# Reading an Antibody Interface on a DUF427 Domain Protein

The target is a DUF427 domain-containing protein from Rhodospirillales. The binder is an antibody Fv, a paired VH and VL, and each chain is numbered sequentially from its first residue. Structures and binding outcomes alike are computed here; none has been confirmed by measurement.

Target sequence: MTDESHRAEISMAGEPYVAKVAGVTVARSDRAMVLEEVYGEKSYPPVIYFPREDVAAESLQPTDHHSHCPIKGDASYFTVKADGEALENAAWTYPQPLPQAAAVKGYVAFYPDKVIVERA

Starting design, VH and VL: VH: QVQLQQSGDDLVKPGASVKLSCKASGYRFTYSEMDWIKQRPGQGLEWIGRIYPKSRDTYYNEIFKGKATLTVDISSSTAYIQLSSLSSEDSAVYFCARLDPQEYTLDYWGQGTSVTVSS VL: DIQMTQSPASLSASVGETVTITCRTSGDVYGILAWYQQKQGKSPQLLVYNANNLADGVPSRFSGSGSVTQYTLKISSLQPEDFGNYYCQHGYLISFTFGGGTKVEIK

Predicted starting complex, target first:
């Protein structure tokens, strides 16, 4: 199906993480996961995924934007709203991920240029 | 309002080195990868490589290994490419561009820097 | 490495015509294919990502399609501002590769 060297490596972050918009916390979790998309010995930077229940529900507005990854599956997107800000398509989730991304099913990740994600 | 502002055009002698800059604004530079692309006059686009500012990890197109060196200065939000042992084949426009790793695209491009190697 | 073959290398068309540019890949890129427009003397600009999604601000007369190893950019009702060069690009496996480009000239 895909090149075997292309894979997702998922682990627990092991420490608390927060996501913030303009100083307002939109997510906080002790159960965040780290996903690293790997190609042989090379990788993209790791991405922090928050359990959906640890994200402020009022901060997420679904959009009609979608994308596809051959090993993670189809992503759905959200506008992130906080403190009068609306950051279009600044978060995504995999509601029905492919097997390699199963550990982050329904979790939410954020674009780091739009949403500050850091250790708590 | 993401902007990538590249350094001015250079005229250089064969055998010299040149260092080009790309200053980023409007986003968190440390956590966004930067790519470099070469375009010779009248030719297509060639991917040179990528740098992740936080880790300084680099990836190069094999044909540019030994030619190009990518670095960053996080304090000034600036990416650099150094081109060594210049020849006429290095005369080109060099672009920096920001990677969107979720969509696998180059979503914002600098204006380009023209390097002319005198023969 | 995945090689990209873009066709045609150039075309001439009148304003109002529909044109099609094709990009073929040497292996499956799973829809991770983008299209860029470059006007003379300017930087490339993203038009299409994920094969069929328009980038922000791109007119709806542009559309992308395709799958596996064959992808198409269509410009319906060509406008004078659409002339320039078009490049496909795949982003599967960290090393990016661009197609050879298509020059679109207005008759």

In the modelled complex, the starting design lays both chains across one continuous surface. VH Y59 packs on target K42 and hydrogen-bonds to the backbone of target S43, while VH Y52 and E33 pack on target P45. The third VH loop goes deeper: R98 forms a salt bridge with target D113, Q102 hydrogen-bonds to target Y77 and Y94, E103 to target H65 and Y77, and Y104 to target E37. On the VL side, Y30 and I32 meet target P70, and L93 and I94 cover target Y39, with I94 reaching K42, S43 and Y44. The site is therefore mixed: aromatic rings and prolines, with charges at E37, K42 and D113.

Each mutant below is compared with the template, the best design so far.

## 1. VH Y59 to A and VH E103 to P

The mutant with Y to A at VH position 59 and E to P at VH position 103 is likely a much looser binder than the template, by prediction. The template stays as it is. In the template, Y59 covers target K42 and hydrogen-bonds to the S43 backbone, while E103 hydrogen-bonds to target H65 and Y77. The model does not settle on a placement for the mutant, so its new contacts cannot be read. A plausible reason is that neither alanine nor proline has a side chain able to replace those hydrogen bonds.

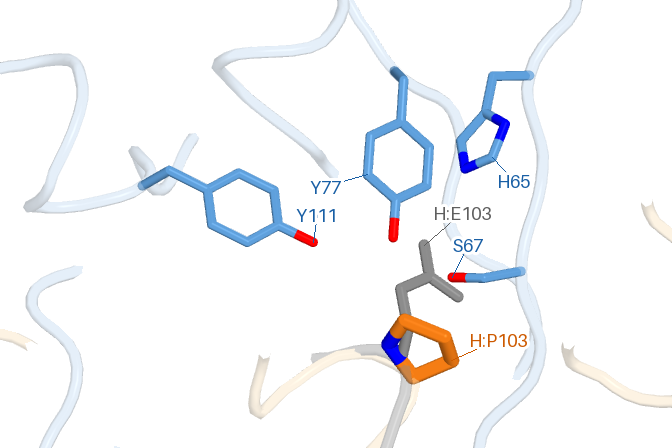
VH E103 to P, with the mutant laid onto the earlier design's pose, near target H65, S67, Y77 and Y111; the old side chain is gray, the new one orange and the target's residues blue. In every panel, a dashed line is a polar contact in that particular model; some don't hold up in repeat predictions, and the text doesn't count them.

## 2. VL Y30 to D and VL I32 to L

If the binder takes on Y to D at VL position 30 and I to L at VL position 32, its engagement with the target will likely be enhanced. This mutant becomes the template. Y30 had packed on target T2 and P70 and hydrogen-bonded to the M1 backbone; D30 keeps only P70. L32 holds the P70 contact of I32 and adds target H6. Nearby, VL Y92 loses its contacts with target D3, while VH P101 now packs on target Y111 and P112. The extra greasy contact from L32 may help, but the two changes cannot be separated.

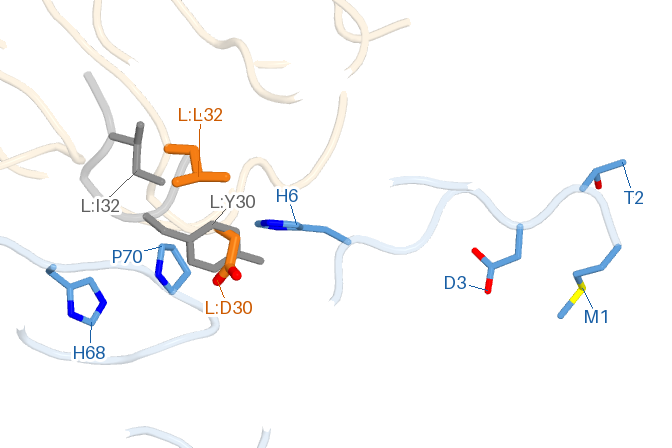
VL Y30 to D and I32 to L, with target M1, T2, D3, H6, H68 and P70.

## 3. VH R28 to K and VL Y49 to L

Incorporating R to K at VH position 28 and Y to L at VL position 49 is predicted to reduce affinity. Both changes are dropped. In the template, R28 packs on target D113 and I116 and its side chain hydrogen-bonds to the backbone of P112 and V115. K28 finds no lasting partner, although it keeps the positive charge. L49 trades target S67 for H65, and the whole pose shifts, with VH Y104 losing target E37 and Y44. Arginine can form more hydrogen bonds than lysine, which may be why charge alone does not suffice here.

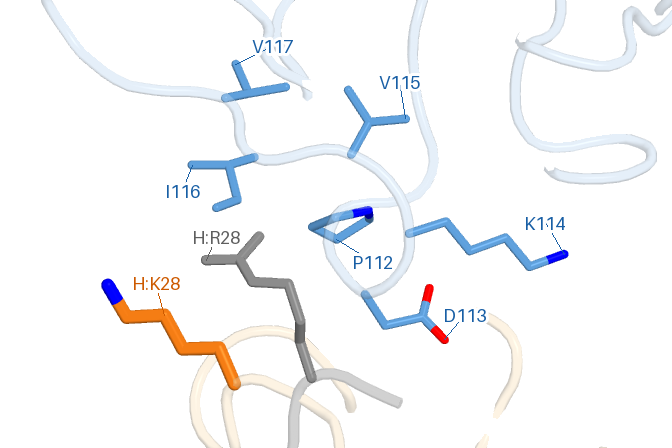
VH R28 to K, with target P112, D113, K114, V115, I116 and V117.

## 4. VH Y52 to V and VH P101 to T

The mutant with Y to V at VH position 52 and P to T at VH position 101 is likely a far looser binder than the template, by prediction. The template is unchanged. Y52 packs on target P45, and P101 packs on target Y111 and P112. No reliable placement emerges for the mutant, so the fate of either contact is unknown. One inference is that valine, smaller and not aromatic, covers the proline less well than tyrosine.

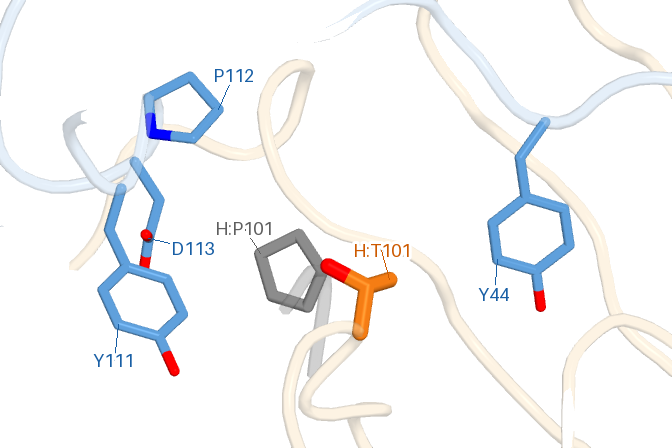
VH P101 to T, with target Y44, Y111, P112 and D113.

## 5. VH R28 to E and VL L32 to Y

If the binder takes on E in place of R at VH position 28 and Y in place of L at VL position 32, its engagement with the target will likely be severely impaired. The template keeps R28 and L32. R28 sits against target D113, and L32 against target H6 and P70. The model gives no trustworthy pose for the replacements. Glutamate would bring a negative charge towards the negative D113, a likely source of repulsion; what Y32 contributes is unresolved.

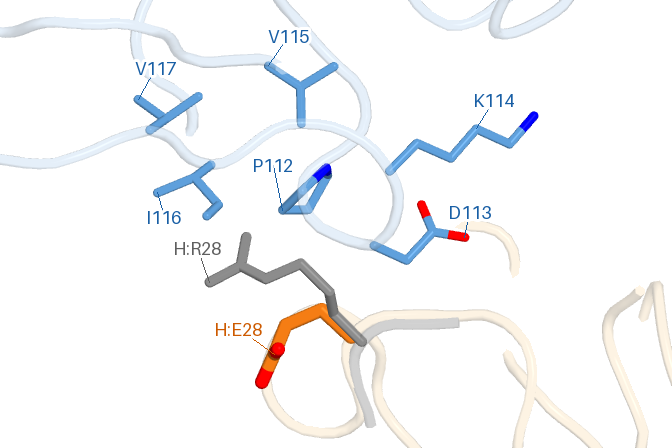
VH R28 to E, with the mutant laid onto the earlier design's pose, near target P112, D113, K114, V115, I116 and V117.

## 6. VH Y31 to I and VL L93 to S

Incorporating Y to I at VH position 31 and L to S at VL position 93 is predicted to reduce affinity greatly. Neither change is kept. I31 still packs on target P112, as Y31 does, and also reaches D113. The visible loss is in VL: L93 packs on target Y39, S43 and Y44 and makes a backbone hydrogen bond to Y44, whereas S93 has no lasting contact. Serine is probably too small to fill the space leucine occupied, though the share of the Y31 change remains open.

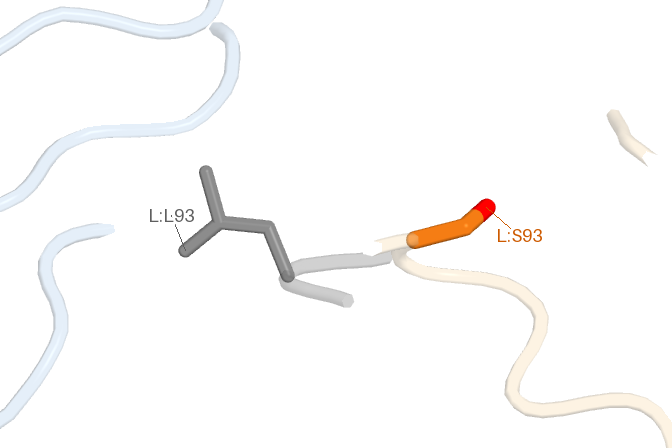
VL L93 to S, with the old binder laid onto the new pose; no target residue is close enough to be drawn.

## 7. VH P101 to M and VL L93 to D

The mutant with P to M at VH position 101 and L to D at VL position 93 is likely a tighter binder than the template, by prediction. It becomes the new template. M101 leaves target Y111 and P112 and packs on Y44 and P45. D93 gives up S43 and Y44 but keeps Y39, forms a salt bridge with target K42, and makes a backbone hydrogen bond to the same lysine. Pairing opposite charges is the likeliest gain, although M101 arrives with it and may share the credit. VH E103 loses its hydrogen bond to target Y77.

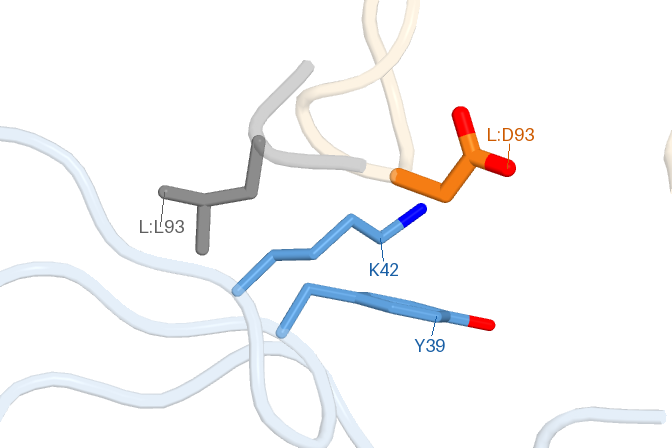
VL L93 to D, with the old binder laid onto the new pose, near target Y39 and K42.

## 8. VH E103 to D and VH Y104 to H

If the binder takes on E to D at VH position 103 and Y to H at VH position 104, its engagement with the target will likely be enhanced. This mutant becomes the template. The local contacts do not explain why. E103 had hydrogen-bonded to target H65, while D103 only grazes S67, Y77 and Y111. H104 still packs on target E37 and Y44 but loses the hydrogen bond to E37 and the contact with C69. Around them, M101 moves from target Y44 to V47 and P112, and Q102 gains a hydrogen bond to target W92. These rearrangements may compensate.

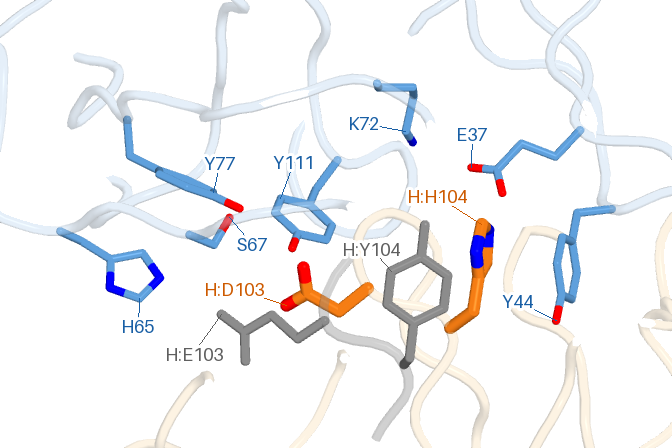
VH Y104 to H and E103 to D, with target E37, Y44, H65, S67, K72, Y77 and Y111.

## 9. VL L32 to A and VL S95 to R

Incorporating L to A at VL position 32 and S to R at VL position 95 is predicted to reduce affinity greatly. The template holds. L32 now packs on target H6, P70 and I71, and A32 loses all three. S95 hydrogen-bonds to target K42, where R95 instead places a second positive charge. Lost greasy contact and like-charge repulsion are both plausible causes, and the pairing does not rank them.

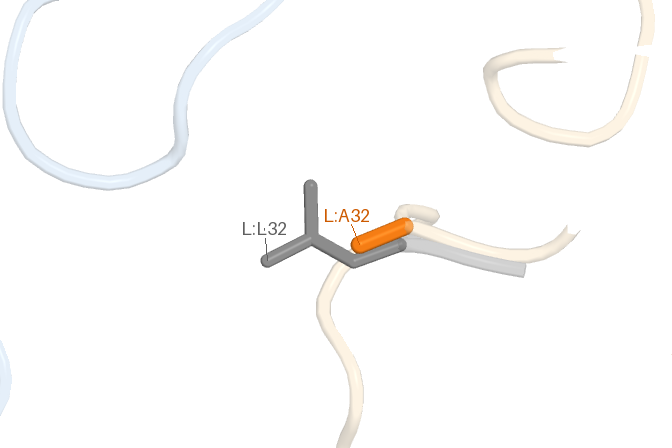
VL L32 to A, with the old binder laid onto the new pose; no target residue is close enough to be drawn.

## 10. VL D30 to V and VL D93 to V

The mutant with D to V at VL positions 30 and 93 is likely a much looser binder than the template, by prediction. Both aspartates stay. At position 30 little changes: either residue only brushes target P70 and I71. At position 93, the salt bridge and backbone hydrogen bond to target K42 disappear, leaving V93 a faint touch on Y39. Uncharged valine cannot pair with the lysine, which probably accounts for part of the loss.

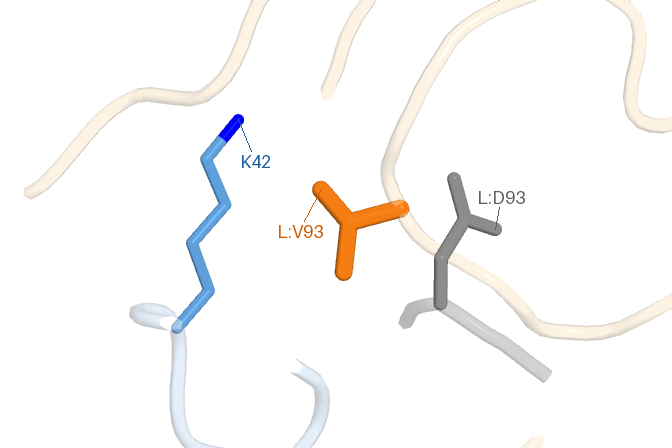
VL D93 to V, with the old binder laid onto the new pose, near target K42.

## 11. VH Y52 to K and VH Y59 to R

If the binder takes on Y to K at VH position 52 and Y to R at VH position 59, its engagement with the target will likely be severely impaired. The template keeps both tyrosines, Y52 on target P45 and Y59 on K42 and the S43 backbone. The mutant's pose is too uncertain to interpret. Still, bringing two positive side chains to a patch that contains K42 invites repulsion.

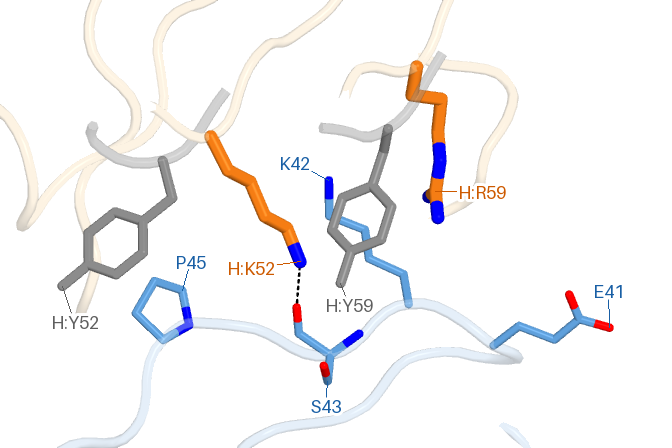
VH Y59 to R and Y52 to K, with target E41, K42, S43 and P45.

## 12. VH Y52 to F and VL N53 to V

Incorporating Y to F at VH position 52 and N to V at VL position 53 is predicted to reduce affinity greatly. The template is retained. F52 still packs on target P45, so the contacts show no cost from losing the tyrosine hydroxyl. N53, however, packs on target H68 and hydrogen-bonds to its backbone, and V53 does neither. Valine's side chain cannot form that hydrogen bond, a likely contributor.

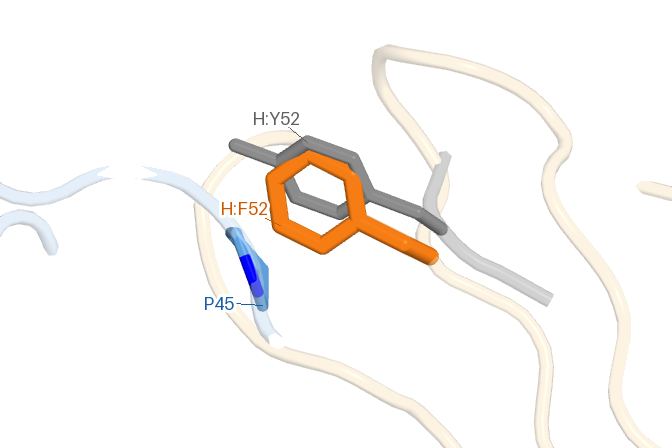
VH Y52 to F, with target P45.

## 13. VH Y31 to D and VL G31 to P

The mutant with Y to D at VH position 31 and G to P at VL position 31 is likely a far looser binder than the template, by prediction. Neither change is carried forward. Directly, little is lost: D31 still packs on target P112, and P31 gains a firmer contact with P70. Nearby, though, VH R28 loses its hydrogen bond to the P112 backbone and its packing on D113, and VL L32 loses I71. These indirect losses may matter, but the contacts do not fully explain so large a drop.

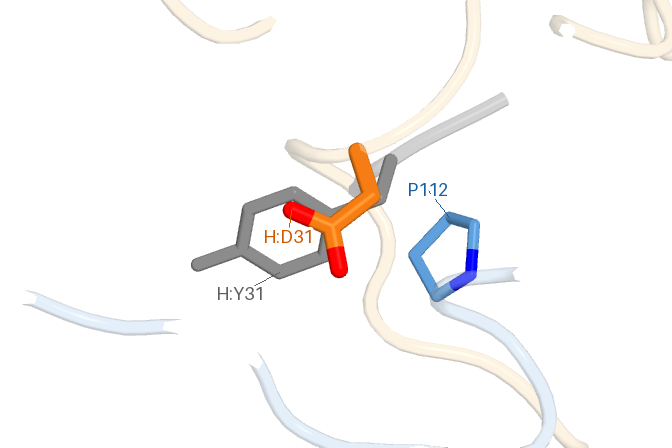
VH Y31 to D, with target P112.

## 14. VH Q102 to I and VL I94 to T

If the binder takes on Q to I at VH position 102 and I to T at VL position 94, its engagement with the target will likely be severely impaired. The template remains. I102 still packs on target W92 and Y111 but loses the hydrogen bonds to Y77, W92 and Y94. I94 spans target V38, Y39, K42, S43 and Y44, and T94 holds none of them. One side chain loses its polarity and the other its greasy bulk, and either loss could weaken binding.

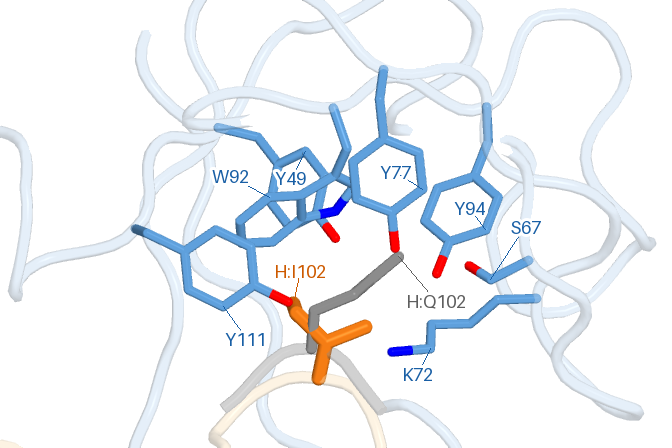
VH Q102 to I, with target Y49, S67, K72, Y77, W92, Y94 and Y111.

## 15. VH Y59 to P and VL Y92 to G

Incorporating Y to P at VH position 59 and Y to G at VL position 92 is predicted to reduce affinity greatly. Both tyrosines stay. P59 loses target K42 and the S43 backbone. Y92 packs on target S5, H6 and Y39 and hydrogen-bonds to H6 through both its side chain and its backbone; G92 merely skims Y39. Glycine has no side chain to cover this surface, so the loss of contact is a reasonable explanation.

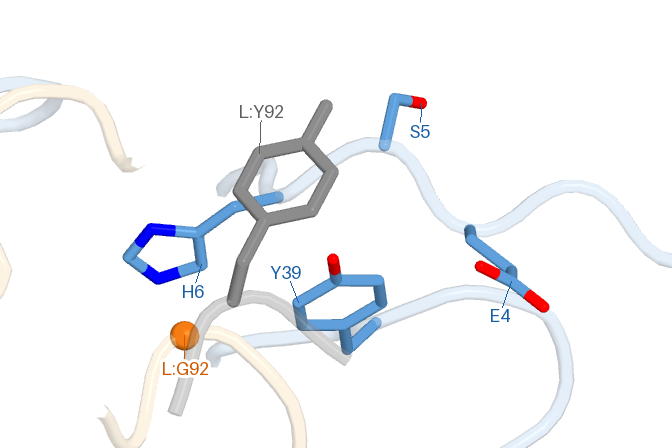
VL Y92 to G, with target E4, S5, H6 and Y39.

## 16. VH H104 to R and VL D93 to L

The mutant with H to R at VH position 104 and D to L at VL position 93 is likely a much looser binder than the template, by prediction. The template stands. R104 gains a hydrogen bond to target Y44 but no longer packs on E37. L93 loses the salt bridge with target K42 and only grazes D3. Leucine cannot replace the charge pairing, which probably outweighs the new bond at position 104.

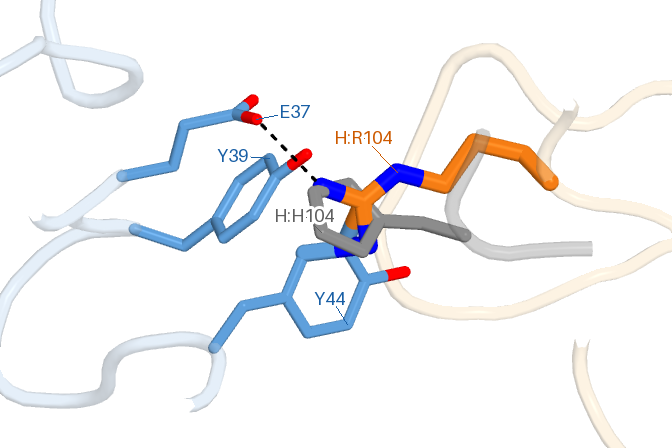
VH H104 to R, with target E37, Y39 and Y44.

## The design that remains

The best design is the mutant from section 8. It carries D30, L32 and D93 in VL and M101, D103 and H104 in VH, and is predicted to bind far better than the starting design.

Final design, VH and VL: VH: QVQLQQSGDDLVKPGASVKLSCKASGYRFTYSEMDWIKQRPGQGLEWIGRIYPKSRDTYYNEIFKGKATLTVDISSSTAYIQLSSLSSEDSAVYFCARLDMQDHTLDYWGQGTSVTVSS VL: DIQMTQSPASLSASVGETVTITCRTSGDVDGLLAWYQQKQGKSPQLLVYNANNLADGVPSRFSGSGSVTQYTLKISSLQPEDFGNYYCQHGYDISFTFGGGTKVEIK

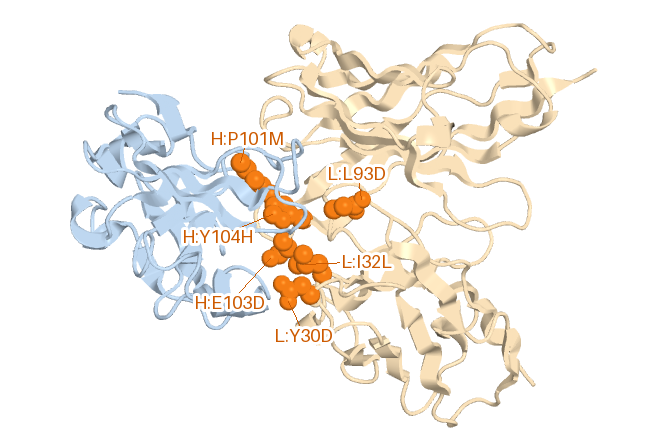
The whole final complex, with the target pale blue, the binder pale orange, and the side chains that differ from the start shown as orange spheres.

## What this target wants from a binder

Every mutant combines two changes, so these lessons are leanings rather than isolated effects.

Around target K42, the predictions favor a negative side chain at VL 93. Once D93 is in place, valine and leucine there both accompany large losses. They also favor tyrosine at VH 59, where alanine, arginine and proline all fare badly, and small, polar S95 in VL over arginine. Added positive charge is best avoided here.

Target P45 favors tyrosine at VH 52; valine, lysine and even phenylalanine appear only in much weaker mutants. Near target D113, arginine suits VH 28 better than lysine or glutamate. Tyrosine is the safer choice at VH 31, though its contacts do not show why.

Around target H6 and P70, VL 32 favors leucine over alanine or tyrosine, and VL 92 favors tyrosine over glycine. VL 94 wants a greasy side chain to cover the strip from V38 to Y44, and VL 53 a polar one to reach the H68 backbone. In the third VH loop, glutamine at 102 serves the aromatic pocket of Y77, W92 and Y94. M101, D103 and H104 are favored only as parts of successful pairs, so their individual worth remains open.